# Reading a lysine-rich epitope: heavy and light chain mutations against a bacterial epimerase

A phenylalanine with a lysine on one side and an arginine on the other is the most distinctive feature of this site: one aromatic ring in a strongly positive loop. The loop belongs to the target, bacterial dTDP-4-dehydrorhamnose 3,5-epimerase, an enzyme of dTDP-rhamnose synthesis. The binder is an antibody Fv. All structures and binding outcomes here are computed; none has been measured.

Target sequence: MKFKSLNISGVYKIIPKKLKDTRGFFLRNICEKILKKNKINFNVKQCNLSFNKKKFTFRGFHYSTNKHQENKILCVVNGKIENHIIDLRKNSKTFLKKTKVILDSKNNNLIYIPSGCANGFLTLENDTLVHYYMDNFFSENSKVYKGFRFDDPLFTIKFRKQPLIISKKDKEYKNITLY

Starting design, heavy and light chains: VH: DVQLQESGPSLVKPSQTLSLTCSVTGDDVGLGMWSWIRKFPGNRLEYMGYVYFSGRTRYNPSLKSRISITRDTSKNQYYLDLNSVTTEDTATYYCANGDLEYWGQGTLVTVSA VL: DIVLTQSPATLSVTPGNSVSLSCRASQSVSDNLHWYQQKSHESPRLLIKYVSERASGIPSRFRGRGRGTRFRLSINSVETEDFGMYFCQQDVGDLDTFGGGTKLEIK

Here is the predicted structure of the unmutated complex.
């Protein structure tokens, strides 16, 4: 299992080691021991599935406030996504940096996203199943969660294709305000 | 499969506007990101800019206000206009999709009196 | 804004030998670094996307590696069809940029 730093501090692409034979492959998707050895304290508290029937479905941009720490690890069980991350941690040396990572069921890569980074993904295939892990429980206090529009002019995110399916909630976000 | 084809003049006089068309088949110009790139005689590639599905454009600062990239979604085409050309704009011009996986064949444009 | 510097500018090699081409970025591009081949009278062809993923139909003798600001393209056992120009390209900035290229030529 390899950990690759990206251009946002604390964001890692995780490349699992596949053990292949005539039946297929085996890999460790999440292992607390391996994560800790690589200086990532991530204790899984909640796992979620996001099923996306149609390609070009967008979810995001979402982040949690500093009052609710919630690190995430995402992978794609079936299909393909264009995953976008923006660093909104004001004290980060990479504040406002953005990155794009392709995750799919062929490469089985995962992405570690620290709390305070915004995340959004665009599906590139029908029937895309995203599986993600959180090291905290979903908070019932909705004020700890924030979002902003996919087309926010501050970030100029370059999507491969126009997002065609976006929830009402995600469409109703405003552009982000930074002070 | 996606195919792109450049068309336009092969010779342009200095100070005129270079205008090229990219015709796209196998994909929708209105839903993607579409690029223009050029290759100078010294084998240097320059990314010129793009038009985005929202209509947003971004241009290489070296080209500043000389460049315009537009599209016609009803014809499934997009266009390059480069104003006030000089002999230094002599290059092979390519259109390409947003992730630069599919390229046109390229068209050589010579800027000469 | 992101400058990609390729070295060497020209690399002469006898077919059958292996080579390594370098690309250095002026700032981190994460894994958004791609490699293109351009033979004489042809359009650029995508070889490697996202540092190490070979594009469809690309022979396994082409391998990419690197991260952040330093990247390499390796060609094991160069074949006569491999001669031409090689470019790296990044897509993390507002605009894509290309490296200056490496010409791979027969020794």
């Amino acid at each position: 299992m390899k950990f690759k730093s990206l251009n946002i501090s604390g964001v890692y692409k995780i490349i699992p080691k596949k053990l292949k034979d005539t039946r297929g492959f085996f890999l460790r998707n999440i292992c607390e021991k391996i994560l800790k050895k690589n200086k990532i304290n991530f204790n899984v508290k909640q796992c979620n599935l996001s099923f996306n029937k149609k390609k070009f479905t967008f979810r995001g941009f979402h982040y949690s406030t500093n009052k609710h720490q919630e690190n995430k690890i995402l992978c794609v069980v079936n299909g393909k996504i264009e995953n976008h991350i923006i660093d909104l941690r004001k004290n980060s040396k990479t504040f406002l940096k953005k990155t794009k990572v392709i995750l799919d069921s062929k490469n089985n890569n995962l992405i570690y996203i620290p709390s305070g980074c915004a995340n959004g993904f665009l599906t590139l295939e029908n029937d895309t199943l995203v599986h993600y892990y959180m090291d905290n429980f979903f908070s019932e206090n909705s004020k700890v969660y924030k979002g902003f529009r996919f087309d926010d002019p501050l970030f100029t995110i370059k999507f491969r294709k126009q997002p065609l399916i976006i929830s009402k909630k995600d469409k109703e976000y405003k552009n982000i305000t930074l002070y | 499969d996606v195919q792109l084809q450049e068309s336009g003049p092969s010779l342009v006089k200095p100070s005129q506007t270079l205008s090229l068309t990219c015709s796209v088949t196998g994909d929708d110009v209105g839903l993607g990101m579409w690029s223009w790139i050029r290759k100078f005689p010294g084998n240097r590639l320059e990314y010129m800019g793009y038009v985005y599905f929202s209509g947003r454009t971004r241009y290489n600062p070296s080209l500043k206000s000389r460049i315009s990239i537009t599209r016609d979604t009803s014809k499934n085409q997009y266009y390059l206009d480069l104003n006030s050309v000089t002999t230094e704009d002599t290059a092979t011009y390519y259109c390409a999709n947003g992730d630069l996986e599919y390229w046109g064949q390229g068209t050589l444009v010579t800027v000469s009196a | 804004d992101i400058v990609l510097t390729q070295s060497p500018a020209t690399l002469s090699v006898t077919p059958g030998n292996s080579v390594s081409l370098s690309c250095r970025a002026s700032q981190s591009v994460s894994d958004n670094l791609h490699w293109y081949q351009q033979k004489s009278h042809e359009s650029p062809r995508l070889l490697i996307k996202y540092v190490s993923e070979r594009a469809s139909g690309i022979p396994s003798r082409f391998r990419g590696r690197g991260r952040g600001t330093r990247f390499r393209l390796s060609i094991n056992s160069v074949e006569t069809e491999d001669f031409g120009m090689y470019f790296c390209q990044q897509d993390v900035g507002d605009l894509d940029t290309f490296g200056g290229g490496t010409k791979l030529e027969i020794k």

Binder residues carry the label heavy or light and are numbered sequentially along each chain; unlabelled residues belong to the target. The phenylalanine is F159, between K158 and R160. Each step tests a mutation on the working design, which changes only when a variant is predicted to improve on it.

## Step 1: heavy Y52->N

Heavy Y52 sits in CDR-H2. What happens when asparagine replaces this tyrosine?

Result: the variant is predicted to bind far worse, so the working design stays. Y52 hydrogen-bonds to the backbone of I157 and F159 and packs against K158. With N52 the model finds no trustworthy placement, so no new contacts can be read. Asparagine is polar but lacks the ring, and that loss probably matters.

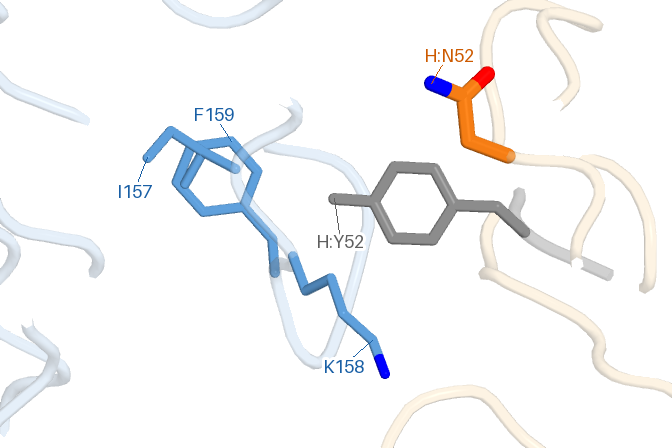
Heavy Y52->N with target residues I157, K158 and F159; the old side chain is gray, the new one orange and the target blue. The close-ups each come from a single predicted structure, whose polar contacts are dashed; the discussion ignores those that don't recur across predictions.

## Step 2: heavy F53->L

Next door in CDR-H2 is heavy F53. Can leucine, also hydrophobic, stand in for it?

Result: computed binding goes down sharply, and F53 is kept. The phenylalanine lies against F159, K161, Q162 and P163. The leucine variant has no reliable pose to compare. Leucine is smaller and not aromatic, so it likely covers this broad patch less well.

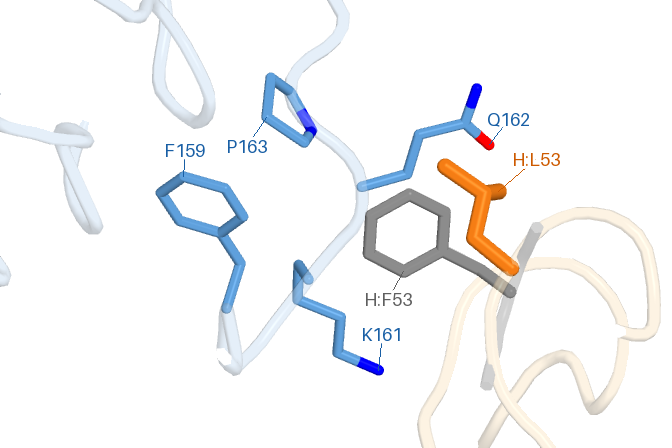
Heavy F53->L, laid onto the earlier design's pose, with target residues F159, K161, Q162 and P163.

## Step 3: light D31->N / light L95->T

Light D31 is in CDR-L1 and light L95 in CDR-L3. Do these two mutations together help or hurt?

Result: a large predicted loss; neither is carried forward. D31 forms salt bridges with K4 and K13 and packs on K13, while L95 only grazes K158. The double variant settles into no dependable pose. Losing the negative charge opposite two lysines is a plausible cause, but the steps do not separate the pair.

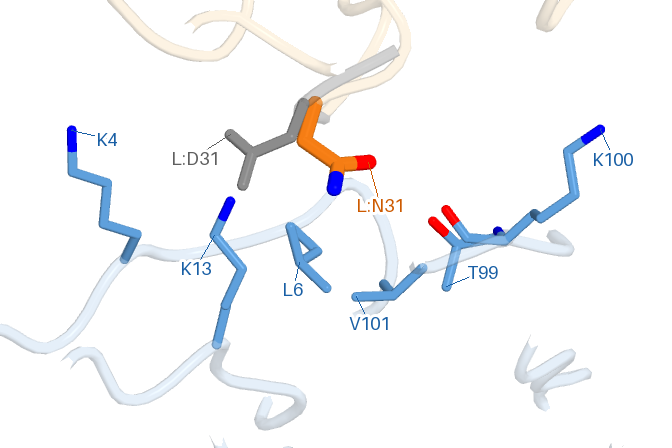
Light D31->N with target residues K4, L6, K13, T99, K100 and V101.

## Step 4: heavy M33->Y

Heavy M33 lies in CDR-H1. Is tyrosine a better neighbour for the target here?

Result: the modelled interface improves, and Y33 joins the working design. Methionine packs on K158 alone; tyrosine covers K158 and F159. The gain comes despite two losses elsewhere: heavy R56's hydrogen bond to the backbone of I157, and light D91's backbone hydrogen bond to K158. The larger aromatic side chain probably suits the mix of ring and lysine.

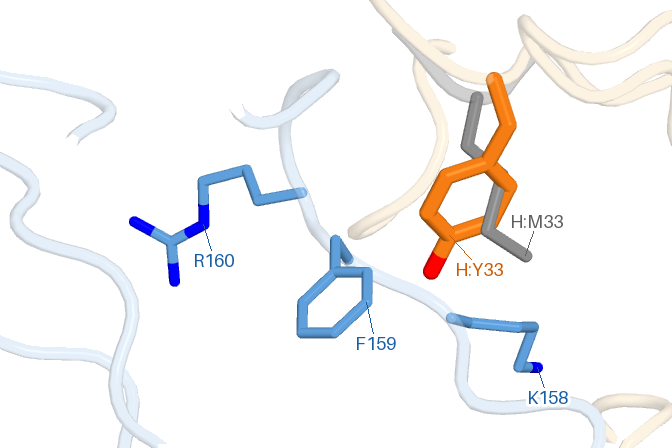
Heavy M33->Y with target residues K158, F159 and R160.

## Step 5: light V92->L

Light V92 is in CDR-L3. What does a slightly longer hydrophobic side chain do?

Result: the variant is expected to be a stronger binder, and L92 is carried forward. Valine makes only marginal contact with N7 and K98, whereas leucine rests against T99. Light S30 loses its hydrogen bond to the backbone of N7. Leucine's extra reach likely outweighs that.

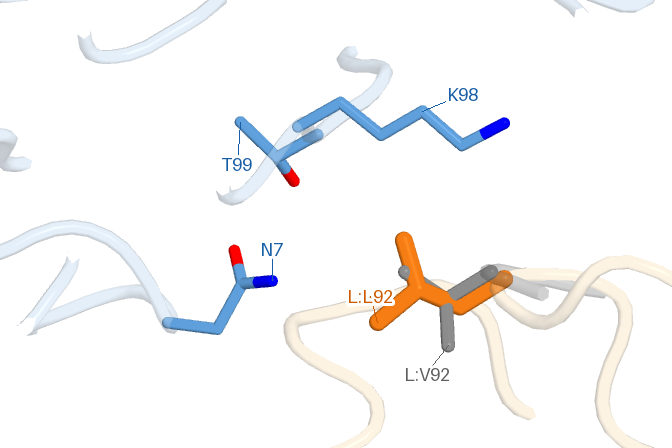
Light V92->L with target residues N7, K98 and T99.

## Step 6: light S30->F / light Y50->L

These positions are in CDR-L1 and CDR-L2. How does the design respond when an aromatic residue arrives at one and leaves the other?

Result: it is predicted to bind far worse, and both mutations are dropped. S30 packs on N7 and hydrogen-bonds to T99; F30 packs on L6 and N7 without that bond. Y50 packs on I102, but L50 holds no lasting contact. Light G66 also loses its backbone hydrogen bond to K4. The blame cannot be divided between the two.

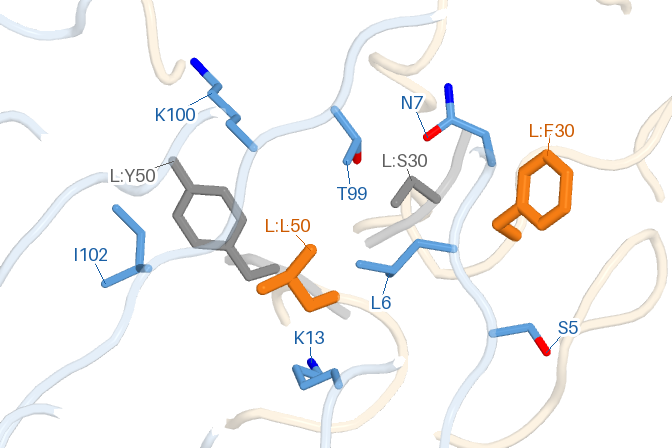
Light S30->F / light Y50->L with target residues S5, L6, N7, K13, T99, K100 and I102.

## Step 7: heavy G32->R / light S30->R

Heavy G32 is in CDR-H1, light S30 in CDR-L1. What do two added arginines do?

Result: there is a large predicted loss, and the working design is unchanged. G32 lightly touches R160 and K161; S30 packs on N7 and hydrogen-bonds to T99. No confident placement emerges for either arginine. More positive charge facing a positive target is a likely problem, though the two effects remain mixed.

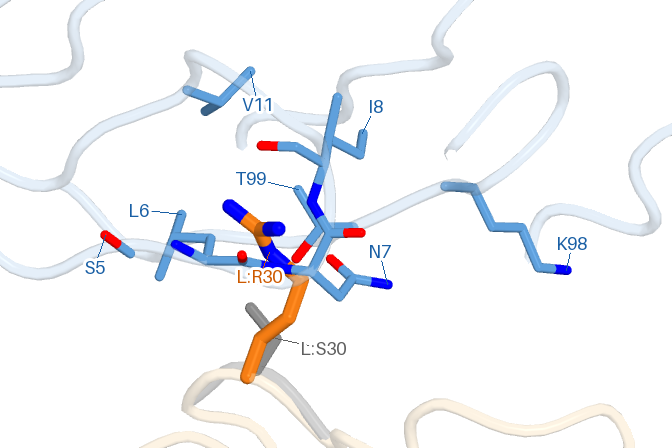
Light S30->R, laid onto the earlier design's pose, with target residues S5, L6, N7, I8, V11, K98 and T99.

## Step 8: light S30->L

Now light S30 changes alone. Does a hydrophobic side chain work here?

Result: computed binding falls heavily, and S30 remains. L30 gains packing on L6 and keeps N7, but the hydrogen bond to T99 goes. Elsewhere, light D91 loses its salt bridge with K100 and light G66 its backbone hydrogen bond to K4. The added bulk probably costs more than its new contact returns.

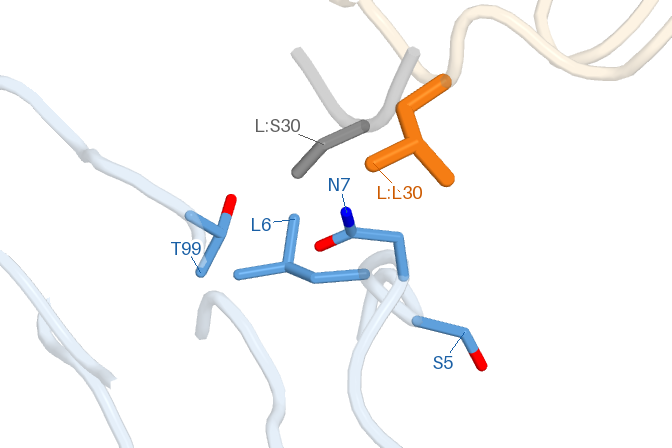
Light S30->L with target residues S5, L6, N7 and T99.

## Step 9: light V51->P

Light V51 is in CDR-L2. Can this position take a proline?

Result: the modelled interface deteriorates, though less drastically than in step 8; V51 stays. Valine only brushes K4, and proline has no lasting contact. Yet heavy D99 gains packing on R160, and light S30 gains packing on L6 and a hydrogen bond to the backbone of N7. The contacts do not explain the loss.

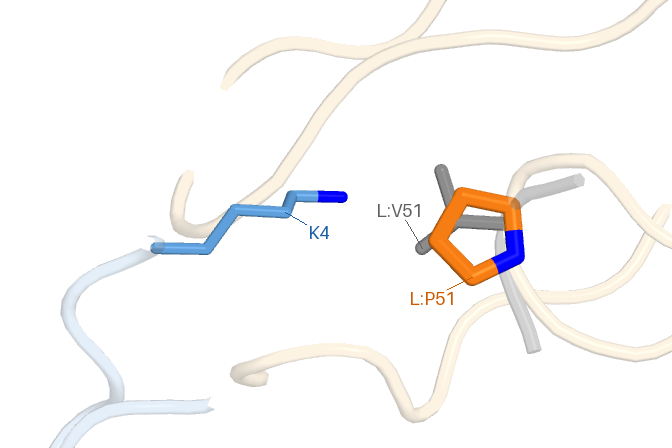
Light V51->P with target residue K4.

## Step 10: heavy D27->R / light E53->L

Heavy D27 is in CDR-H1 and light E53 in CDR-L2. What follows when both acids are replaced?

Result: the pair is predicted to be a far weaker binder and is not kept. D27 forms a salt bridge with K161, while E53 lies near D104, a like charge. The variant has no believable pose. Arginine would place positive charge near K161, a likely source of repulsion, but E53->L came along too.

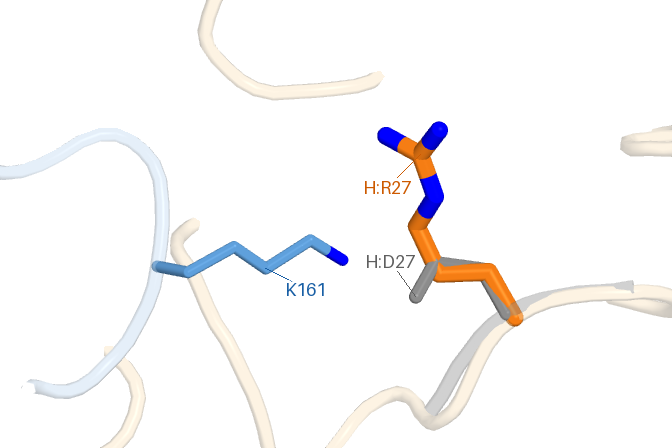
Heavy D27->R, laid onto the earlier design's pose, with target residue K161.

## Step 11: heavy D27->L / light G93->D

Heavy D27 now becomes neutral, while light G93 in CDR-L3 becomes acidic. Is the exchange worthwhile?

Result: another large predicted loss, and both original residues stay. L27 has no steady contact in place of the salt bridge with K161. Heavy L31 loses its backbone hydrogen bond with Q162, and heavy F53 its packing on K161. G93's backbone hydrogen bond to K158 fades to a slight touch, while light Y50 gains a hydrogen bond to R160. Losing the acid near K161 likely hurts, but the share of each mutation is unknown.

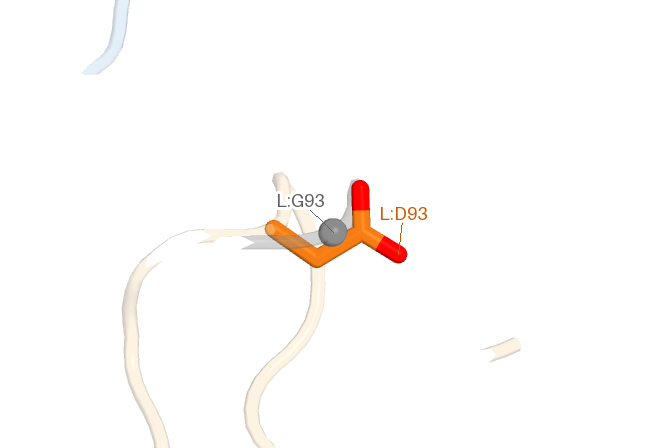
Light G93->D, with no target residue close enough to be drawn.

## Step 12: heavy G32->A / heavy D99->E

Heavy G32 is in CDR-H1 and heavy D99 in CDR-H3. What do two small enlargements do?

Result: the design is predicted to bind better, and both mutations are adopted. A32, like G32, only skims R160 and K161. E99 keeps the salt bridge with R160 and adds packing on it. Light D94 also gains a salt bridge with K98. Glutamate's extra length may help, but the pair was not split.

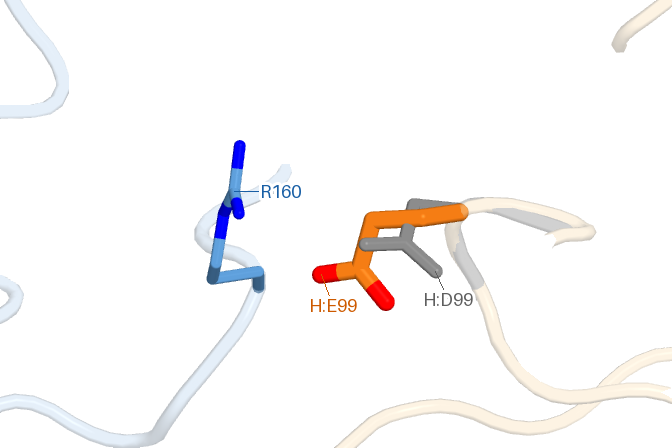
Heavy D99->E with target residue R160.

## Step 13: heavy A32->L / heavy Y52->G

Heavy A32 grows while heavy Y52 loses its side chain. How does this fare?

Result: computed binding drops a long way, and A32 and Y52 stay. Y52's hydrogen bonds to the backbone of I157 and F159, and its packing on K158, have no replacement that can be read, because the pose is uncertain. Glycine has no side chain to supply them, a likely cause, although A32->L may contribute.

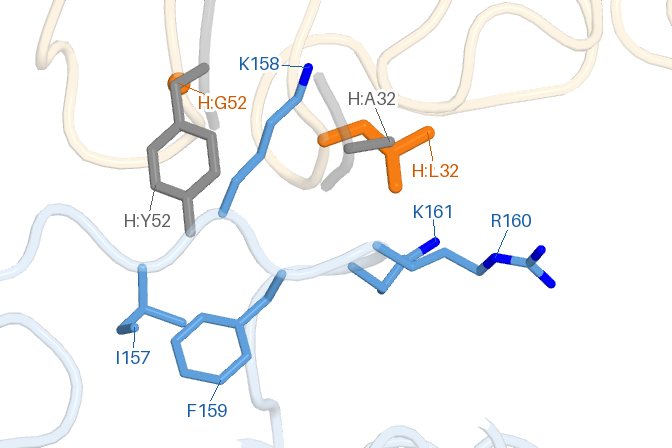
Heavy A32->L / heavy Y52->G with target residues I157, K158, F159, R160 and K161.

## Step 14: heavy R58->I / light S30->G

Heavy R58 is in CDR-H2; light S30 is in CDR-L1. What happens when one loses its charge and the other its side chain?

Result: there is a predicted gain, and both mutations enter the working design. Position 58 has no lasting contact before or after. G30 only grazes L6, N7 and T99, giving up S30's hydrogen bond to T99. Nearby, light D31 packs on K13, and light N32 packs on K100 and hydrogen-bonds to its backbone. Small size at light 30 may help, but the credit is shared.

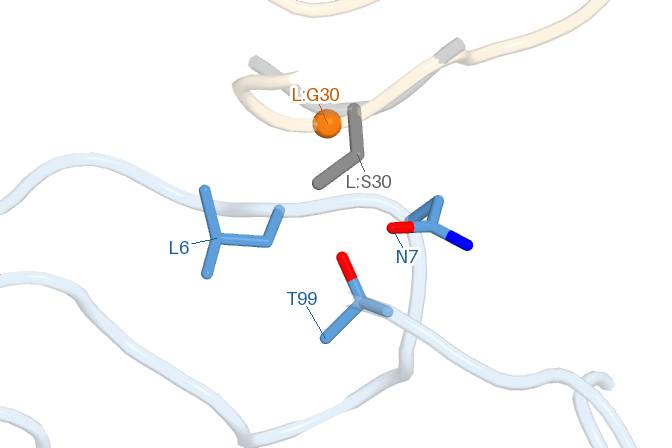
Light S30->G with target residues L6, N7 and T99.

## The resulting design

The working design after step 14 is the best overall and is expected to be a far stronger binder than the start. It carries heavy A32, Y33, I58 and E99, and light G30 and L92.

Final design, heavy and light chains: VH: DVQLQESGPSLVKPSQTLSLTCSVTGDDVGLAYWSWIRKFPGNRLEYMGYVYFSGRTIYNPSLKSRISITRDTSKNQYYLDLNSVTTEDTATYYCANGELEYWGQGTLVTVSA VL: DIVLTQSPATLSVTPGNSVSLSCRASQSVGDNLHWYQQKSHESPRLLIKYVSERASGIPSRFRGRGRGTRFRLSINSVETEDFGMYFCQQDLGDLDTFGGGTKLEIK

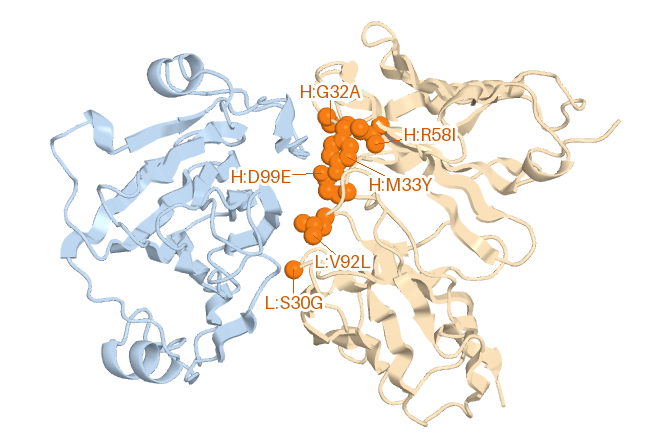
The whole final complex, with the target pale blue, the binder pale orange and the side chains that differ from the start as orange spheres.

## What this target wants from a binder

The predictions favor aromatic side chains on the heavy chain around K158 and F159: Y33, Y52 and F53. Leucine at 53 and asparagine at 52 both fare far worse, as does glycine at 52 alongside another mutation.

They also favor acids facing the target's lysines and arginine. Heavy D27 meets K161, and light D31 meets K4 and K13; replacing either goes badly, though always with a second mutation. Light D91, D94 and D96 pair with K100, K98 and K158 but were never varied. Heavy E99 packs on R160, but in the final model it also lies near E82, a like charge.

At light 92, leucine is favored over valine. Light 30 seems to want something small: leucine alone is strongly disfavored, phenylalanine and arginine fail in pairs, and glycine appears in a favored pair. Heavy 32 accepts alanine in a favored pair, while arginine and leucine appear only in poor ones.

Avoid added positive charge near K161, bulk at light 30 and proline at light 51.